# Substitutions in a minibinder against an actinomycete ATP/GTP-binding protein

The target is an ATP/GTP-binding protein from Actinomycetes, possibly a single domain of it.

Target sequence: MGGDGCYYKPTKRPAGRKQPKGRGGWYERVCTNSGNGWNTQFGGPQWIPGNPPKKIELSPQELAAIAVEQLAIPAPRVVMNPRAVTLVGVPVWWWVTAWAPVSKTASAGGVRVTATASPVRVVWSSSDGAQITCTGPGTPWRAGTDPTAASPDCGHTFTRSSATQPGRRFTVTATMVWQVRWRGAGHSGTVNDLSTSDSTRIRVLESQAINTS

Starting binder sequence: SNYSPKVRRIIAQLDELLTLAQLVKMLLAYYKKHMGSKANRRKYRQLQRLLREVQREIRRVKRELRRELQ

Computed backbone of the complex, before any changes:
Amino acid sequence: MGGDGCYYKPTKRPAGRKQPKGRGGWYERVCTNSGNGWNTQFGGPQWIPGNPPKKIELSPQELAAIAVEQLAIPAPRVVMNPRAVTLVGVPVWWWVTAWAPVSKTASAGGVRVTATASPVRVVWSSSDGAQITCTGPGTPWRAGTDPTAASPDCGHTFTRSSATQPGRRFTVTATMVWQVRWRGAGHSGTVNDLSTSDSTRIRVLESQAINTS
Amino acid sequence: SNYSPKVRRIIAQLDELLTLAQLVKMLLAYYKKHMGSKANRRKYRQLQRLLREVQREIRRVKRELRRELQ
């Protein structure tokens, strides 16, 4: 059994198979590293002669680590209004669209552990020097909203143009922070927070700056 | 894509200008309703000038795009 999440566990003699002579036992190969939480058995039960080791079971903590490794945690999709270009002094609304828990289950030898990553905050940074922590996904801007209104929960108002920046644009980065918990086999725990990021660029002009000769 | 890198740049420039024009029009509508302060009247006039400049640039960029697509 290698380090790939496969092991052998004792099992019954298969129907229609005779007991071989000598010391040994019937075992089945079980793997937990191949994806969707399935226990995968390969080739059916087999006889292992001699004095083979007892089933090597993964602890709940080891299964949790496998489940966490297999989480498909999405990057946030950065969204803002105004989009792409704005003016100094106009409030910009920030939000993300991927605000939902994700889960993965790992199994071995009848033991199941589920890891869940839940979004808890977004850290927004902008190359104008701003850093803002929002505890939710932000509020999507809707047509008809007062263009001078600040976001109720997540946004930024630029105080200088982006004219001196690379490409004449600020870079805005959203870093979504995920709390990771696991549960199974009568146990539970947490692991270090994980994070995912996305970036976009925005041109910021002063009201008199369109003639940028 | 179906377009050259130059044409794609011109299309992106046009999209940016149209987005800015929409924002400026929304701000103009807001400030027109709030002309009670001297500062707001100044902002309204500044935004009017900006809109004219943006519209001029939109026409220029549209002409450039048409030339490149011939």

All structures and binding effects described here are computational predictions, not measurements.

## Round 1: D15V and L23Q

Together, D15V and L23Q are predicted to impair binding severely, and the starting design remains the current lead. In its first helix, Asp15 forms a salt bridge with target Arg83, and Leu23 rests against target Pro82 and Thr86. The variant cannot be placed reliably. Removing the charge or making a hydrophobic contact polar could each be responsible.

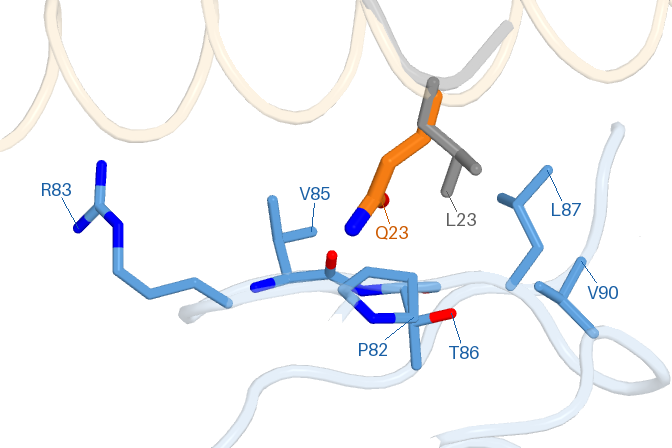
L23Q near target Pro82, Thr86 and Leu87, with the variant overlaid on the earlier pose (old side chain gray, new orange, target residues blue). Each close-up shows one of several predicted models, with close polar atoms joined by dashes; the text counts only contacts that most of the models share.

## Round 2: E16L

E16L leaves predicted affinity essentially unchanged and is not kept. Binder Glu16 contacts target Val85 and forms salt bridges with target Arg169 and Arg203. Leucine gives up the bridges but lies against Val85 and Arg203, while binder Gln13 gains a hydrogen bond to target Thr212 and binder Leu17 contacts the same threonine. These gains may offset the lost charge pairing.

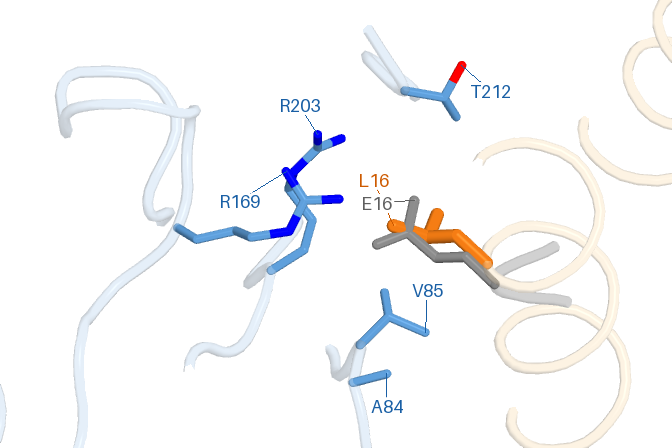
E16L beside target Val85, Arg169 and Arg203.

## Round 3: L20Y

With L20Y, predicted binding is much weaker, so the current lead stands. Binder Leu20, in helix 1, sits against Val85 and Leu87 on a target strand. The tyrosine variant yields no dependable binding geometry, suggesting that a large ring with a polar hydroxyl fits this aliphatic patch poorly.

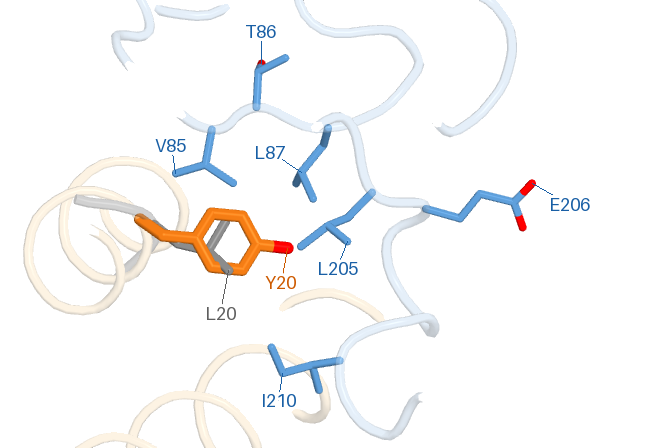
L20Y near target Val85 and Leu87, with the variant overlaid on the earlier pose.

## Round 4: E16K and Q46L

The combination of E16K and Q46L is computed to be highly unfavorable and is discarded. Its placement on the target is uncertain. Lysine would put a positive charge where binder Glu16 pairs with target Arg169 and Arg203, making repulsion a plausible cause. Binder Gln46, in helix 2, only grazes target Ser207 and Gln208, although its replacement may also contribute.

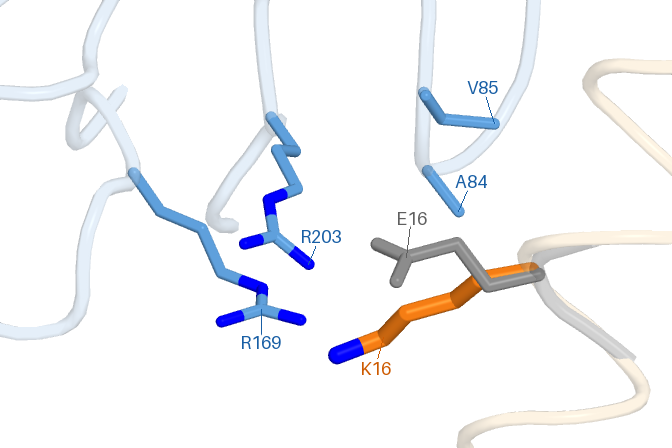
E16K near target Arg169 and Arg203, with the variant overlaid on the earlier pose.

## Round 5: T19V

T19V is predicted to improve binding, and the variant becomes the current lead. Binder Thr19 contacts target Val85; valine keeps that contact and adds target Arg83, although binder Glu16 loses touch with Val85. Exchanging a hydroxyl for a methyl preserves the branched shape and probably suits the nonpolar surface of Val85 and the hydrocarbon stem of Arg83.

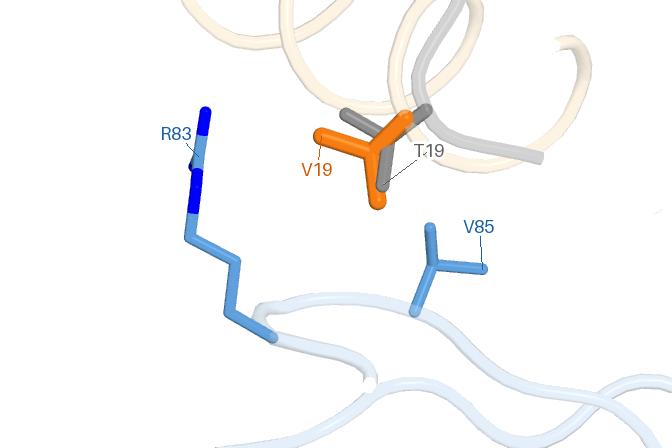
T19V beside target Arg83 and Val85.

## Round 6: Y30D

The predicted effect of Y30D is strongly negative, and Tyr30 stays. This helix 1 residue lies against the target loop of Asp146, Pro147 and Thr148. With aspartate, the complex cannot be modelled with confidence. The substitution removes a broad aromatic surface and brings a negative charge toward Asp146, both likely liabilities.

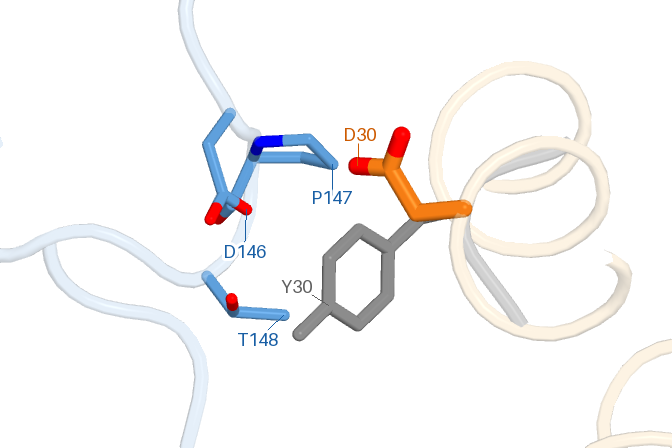
Y30D near target Asp146, Pro147 and Thr148, with the variant overlaid on the earlier pose.

## Round 7: I11M and L47N

Predicted affinity is higher with I11M and L47N, and both join T19V in the current lead. Binder position 11 makes no persistent contact with the target as either isoleucine or methionine. Position 47, in helix 2, only brushes target Leu87 before and after. The contacts do not explain the gain, and neither substitution can be credited alone.

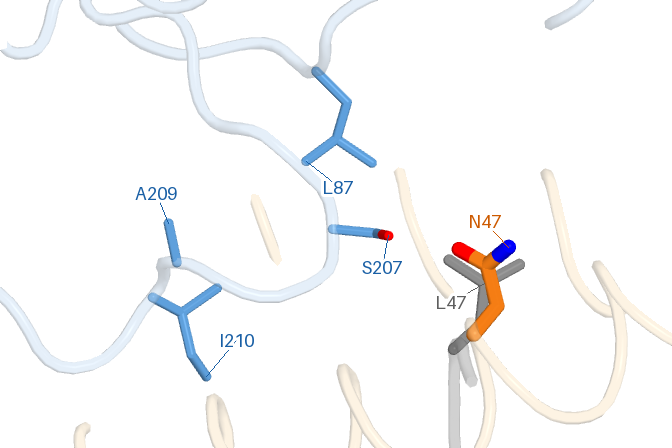
L47N near target Leu87, Ser207 and Ile210.

## Round 8: D15E and L23I

D15E with L23I gives much lower predicted affinity and is rejected. Binder Glu15 fails to keep the salt bridge that aspartate makes with target Arg83. Binder Leu23 contacts target Pro82, Thr86 and Leu87 in the current lead, whereas isoleucine retains only Pro82. Binder Glu53 also loses target Ile210. Both substitutions conserve chemistry, so side-chain length or branching appears to matter at one or both sites.

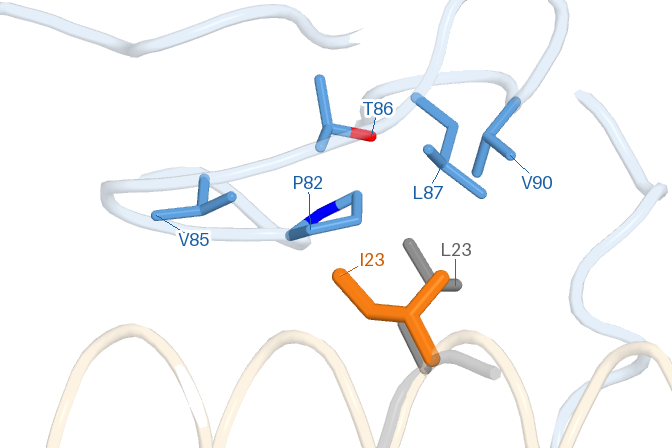
L23I near target Pro82, Thr86 and Leu87.

## Round 9: L20V

L20V is predicted to impair binding substantially and is dropped. The shorter binder side chain still reaches target Val85 but no longer Leu87. Binder Glu16 regains Val85, while binder Asp15 loses its salt bridge to target Arg83. Taken with the tyrosine result, this suggests that position 20 needs leucine's size and shape as well as its hydrophobicity.

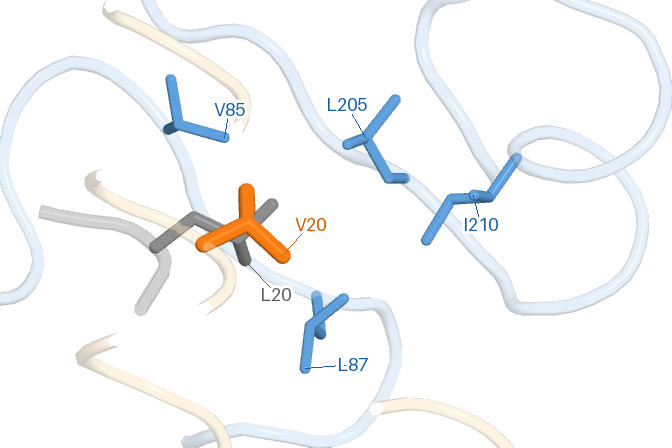
L20V near target Val85 and Leu87.

## Round 10: Q46N and L50S

Predicted binding is far weaker with Q46N and L50S, and neither is retained. Binder Leu50, in helix 2, contacts target Leu87, Ser207 and Ile210. Serine keeps Ile210 and hydrogen-bonds to the Ser207 backbone, but loses Leu87; binder Glu53 loses Ile210. Position 46 merely trades a glancing contact with target Ser207 for one with Gln208. The new hydrogen bond probably cannot replace the lost hydrophobic packing.

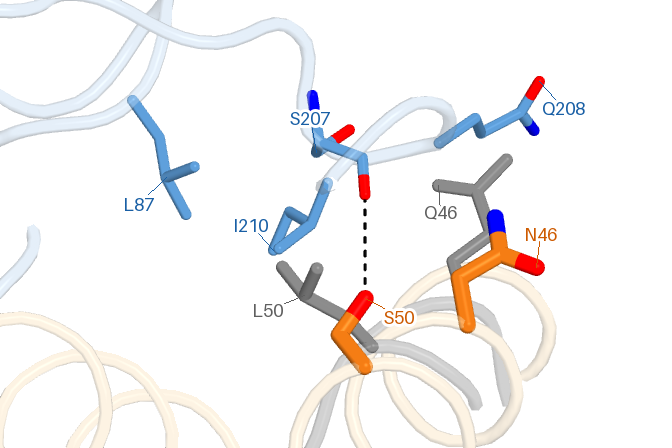
L50S and Q46N near target Leu87, Ser207, Gln208 and Ile210.

## Round 11: E16R and L50V

E16R with L50V is computed to be unfavorable, leaving the current lead in place. The binder adopts a different pose. Instead of pairing with target Arg169 and Arg203, binder residue 16 hydrogen-bonds to target Asn81 and the backbones of Asn81, Pro91 and Pro147, and lies against Asn81, Pro82 and Trp141. Binder Val50 contacts target Leu205 in place of leucine's partners. Charge repulsion at the original site, reduced bulk at position 50, or both may drive the move.

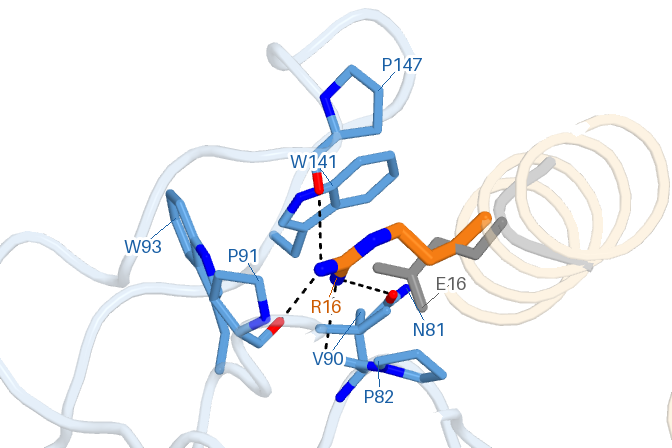
E16R near target Asn81, Pro82, Pro91, Trp141 and Pro147, with the old binder overlaid on the new pose.

## Round 12: R66K

R66K has no appreciable predicted effect and is not adopted. Neither arginine nor lysine at this position near the end of binder helix 2 engages the target consistently. The neutral result fits a charge-preserving substitution outside the interface.

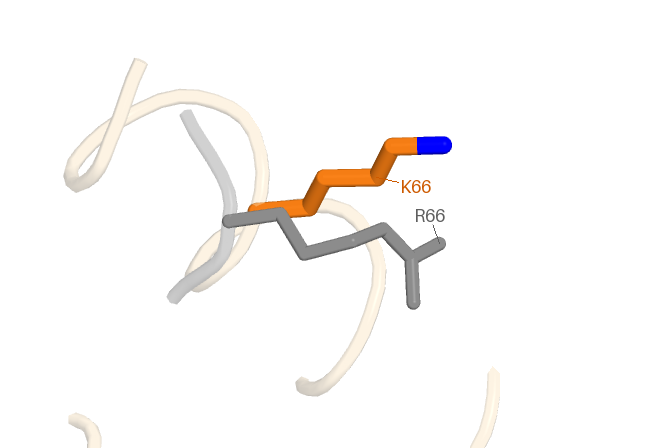
R66K, with no target residue close enough to be drawn.

## Round 13: L20A and V24I

For L20A with V24I, the predicted effect is strongly negative, and the pair is set aside. Binder Ala20 loses target Leu87 and only skims Val85 and Leu205. Binder Ile24 meets Leu87 more fully than valine does, and Glu16 regains Val85. However, binder Asp15, Val19 and Glu53 lose target Arg83, Val85 and Ile210, respectively. The larger neighbor apparently cannot compensate for removing Leu20.

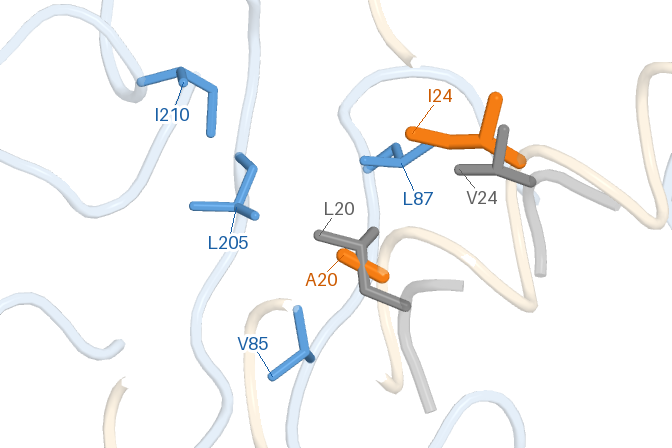
L20A and V24I near target Val85, Leu87 and Leu205.

## Round 14: L23E and E53A

Predicted affinity is far lower with L23E and E53A, so the current lead is kept. The pose shifts. Binder residue 23 leaves target Pro82, Thr86 and Leu87 for marginal contact with Tyr8 and Ala108, and residue 53 moves from target Ile210 to Pro49. Binder Glu16 loses its salt bridge to target Arg203. A carboxylate probably suits the largely nonpolar site of Leu23 poorly, though E53A may share responsibility.

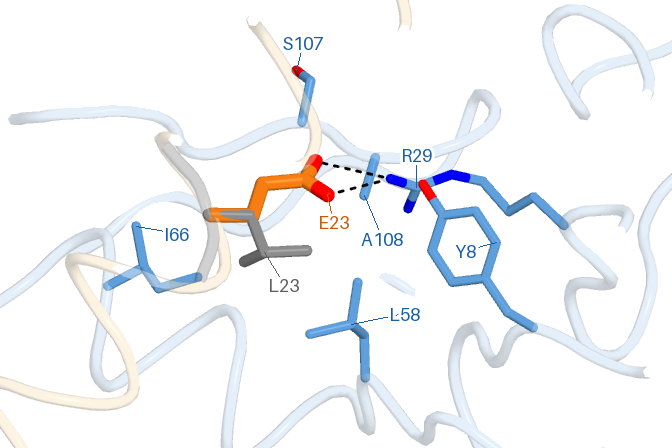
L23E near target Tyr8 and Ala108, with the old binder overlaid on the new pose.

## Round 15: M26N and L27M

M26N and L27M together are predicted to impair binding and are not carried forward. In binder helix 1, Asn26 keeps methionine's contact with target Pro147. Met27 keeps leucine's contacts with target Val90 and Pro147 and adds Thr148, while binder Glu53 loses target Ile210. These modest changes do not clearly explain the decline, although a polar amide may cover proline less well than methionine does.

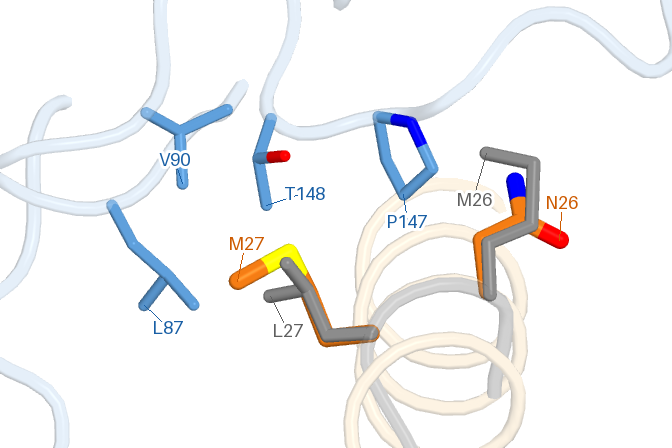
L27M and M26N near target Val90, Pro147 and Thr148.

## Round 16: Q46V and L50Y

With Q46V and L50Y, predicted binding is weaker, and the current lead holds. Binder Tyr50 retains target Leu87 and Ser207 but loses Ile210. Binder Val46 remains peripheral, just reaching target Ser207 and Gln208. Leucine may span Leu87 and Ile210 better than the smaller or larger replacements, though each accompanies another substitution.

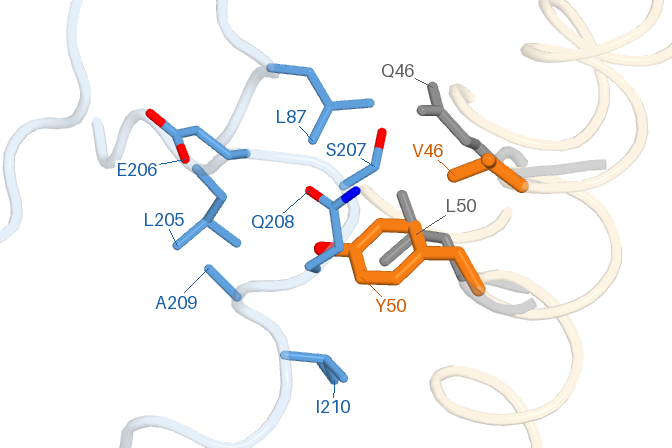
L50Y and Q46V near target Leu87, Ser207, Gln208 and Ile210.

## Round 17: E16K and Y30W

The pairing of E16K and Y30W is computed to be very unfavorable and is rejected. No reliable pose emerges. Binder Lys16 would again face target Arg169 and Arg203, while tryptophan would enlarge the ring lying against target Asp146, Pro147 and Thr148. Because E16K also appears in the poorly placed variant of round 4, this result says little about tryptophan itself.

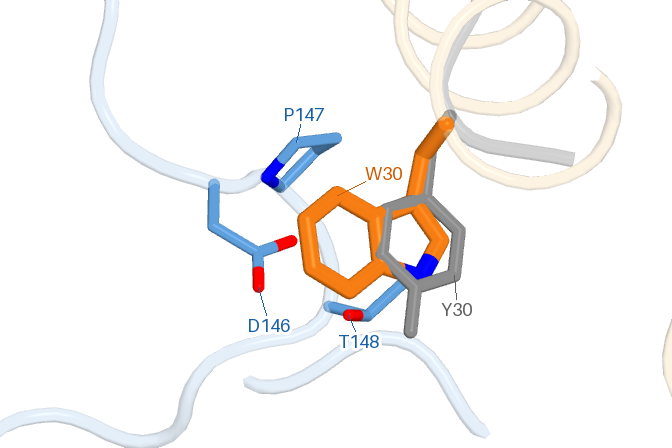
Y30W near target Asp146, Pro147 and Thr148.

## Final design and target preferences

The best design is the lead from round 7, carrying I11M, T19V and L47N. Its predicted binding is much stronger than the starting design's, and its interface is modelled with confidence.

Final binder sequence: SNYSPKVRRIMAQLDELLVLAQLVKMLLAYYKKHMGSKANRRKYRQNQRLLREVQREIRRVKRELRRELQ

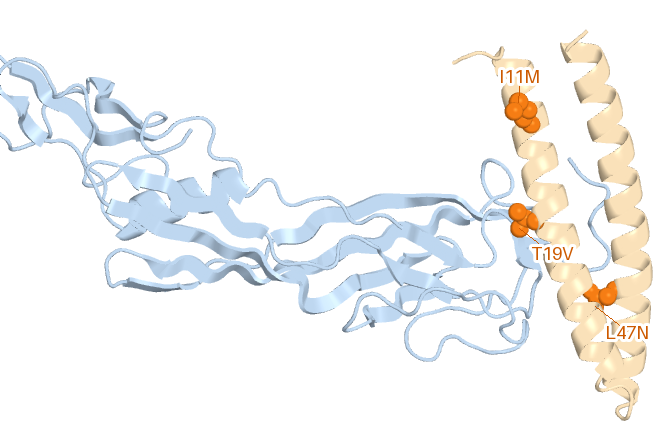
The final complex, with the target pale blue, the binder pale orange and the side chains that differ from the start as orange spheres.

The predictions favor a hydrophobic binder face over the target stretch from Pro82 to Val90. Valine is preferred to threonine at binder position 19, and leucine to both smaller and larger residues at position 20. Paired substitutions also support leucine at position 23 and at position 50, which links target Leu87 and Ile210 with Glu53 alongside. Binder Met26, Leu27 and Tyr30 cover the target loop around Pro147, where the predictions favor keeping these largely nonpolar side chains.

Near the target's arginines, the predictions favor aspartate at binder position 15, paired with Arg83, and either glutamate or leucine at position 16, facing Arg169 and Arg203. They argue against positive charge at position 16, aspartate at position 30, and shortening or adding polarity to the central leucines.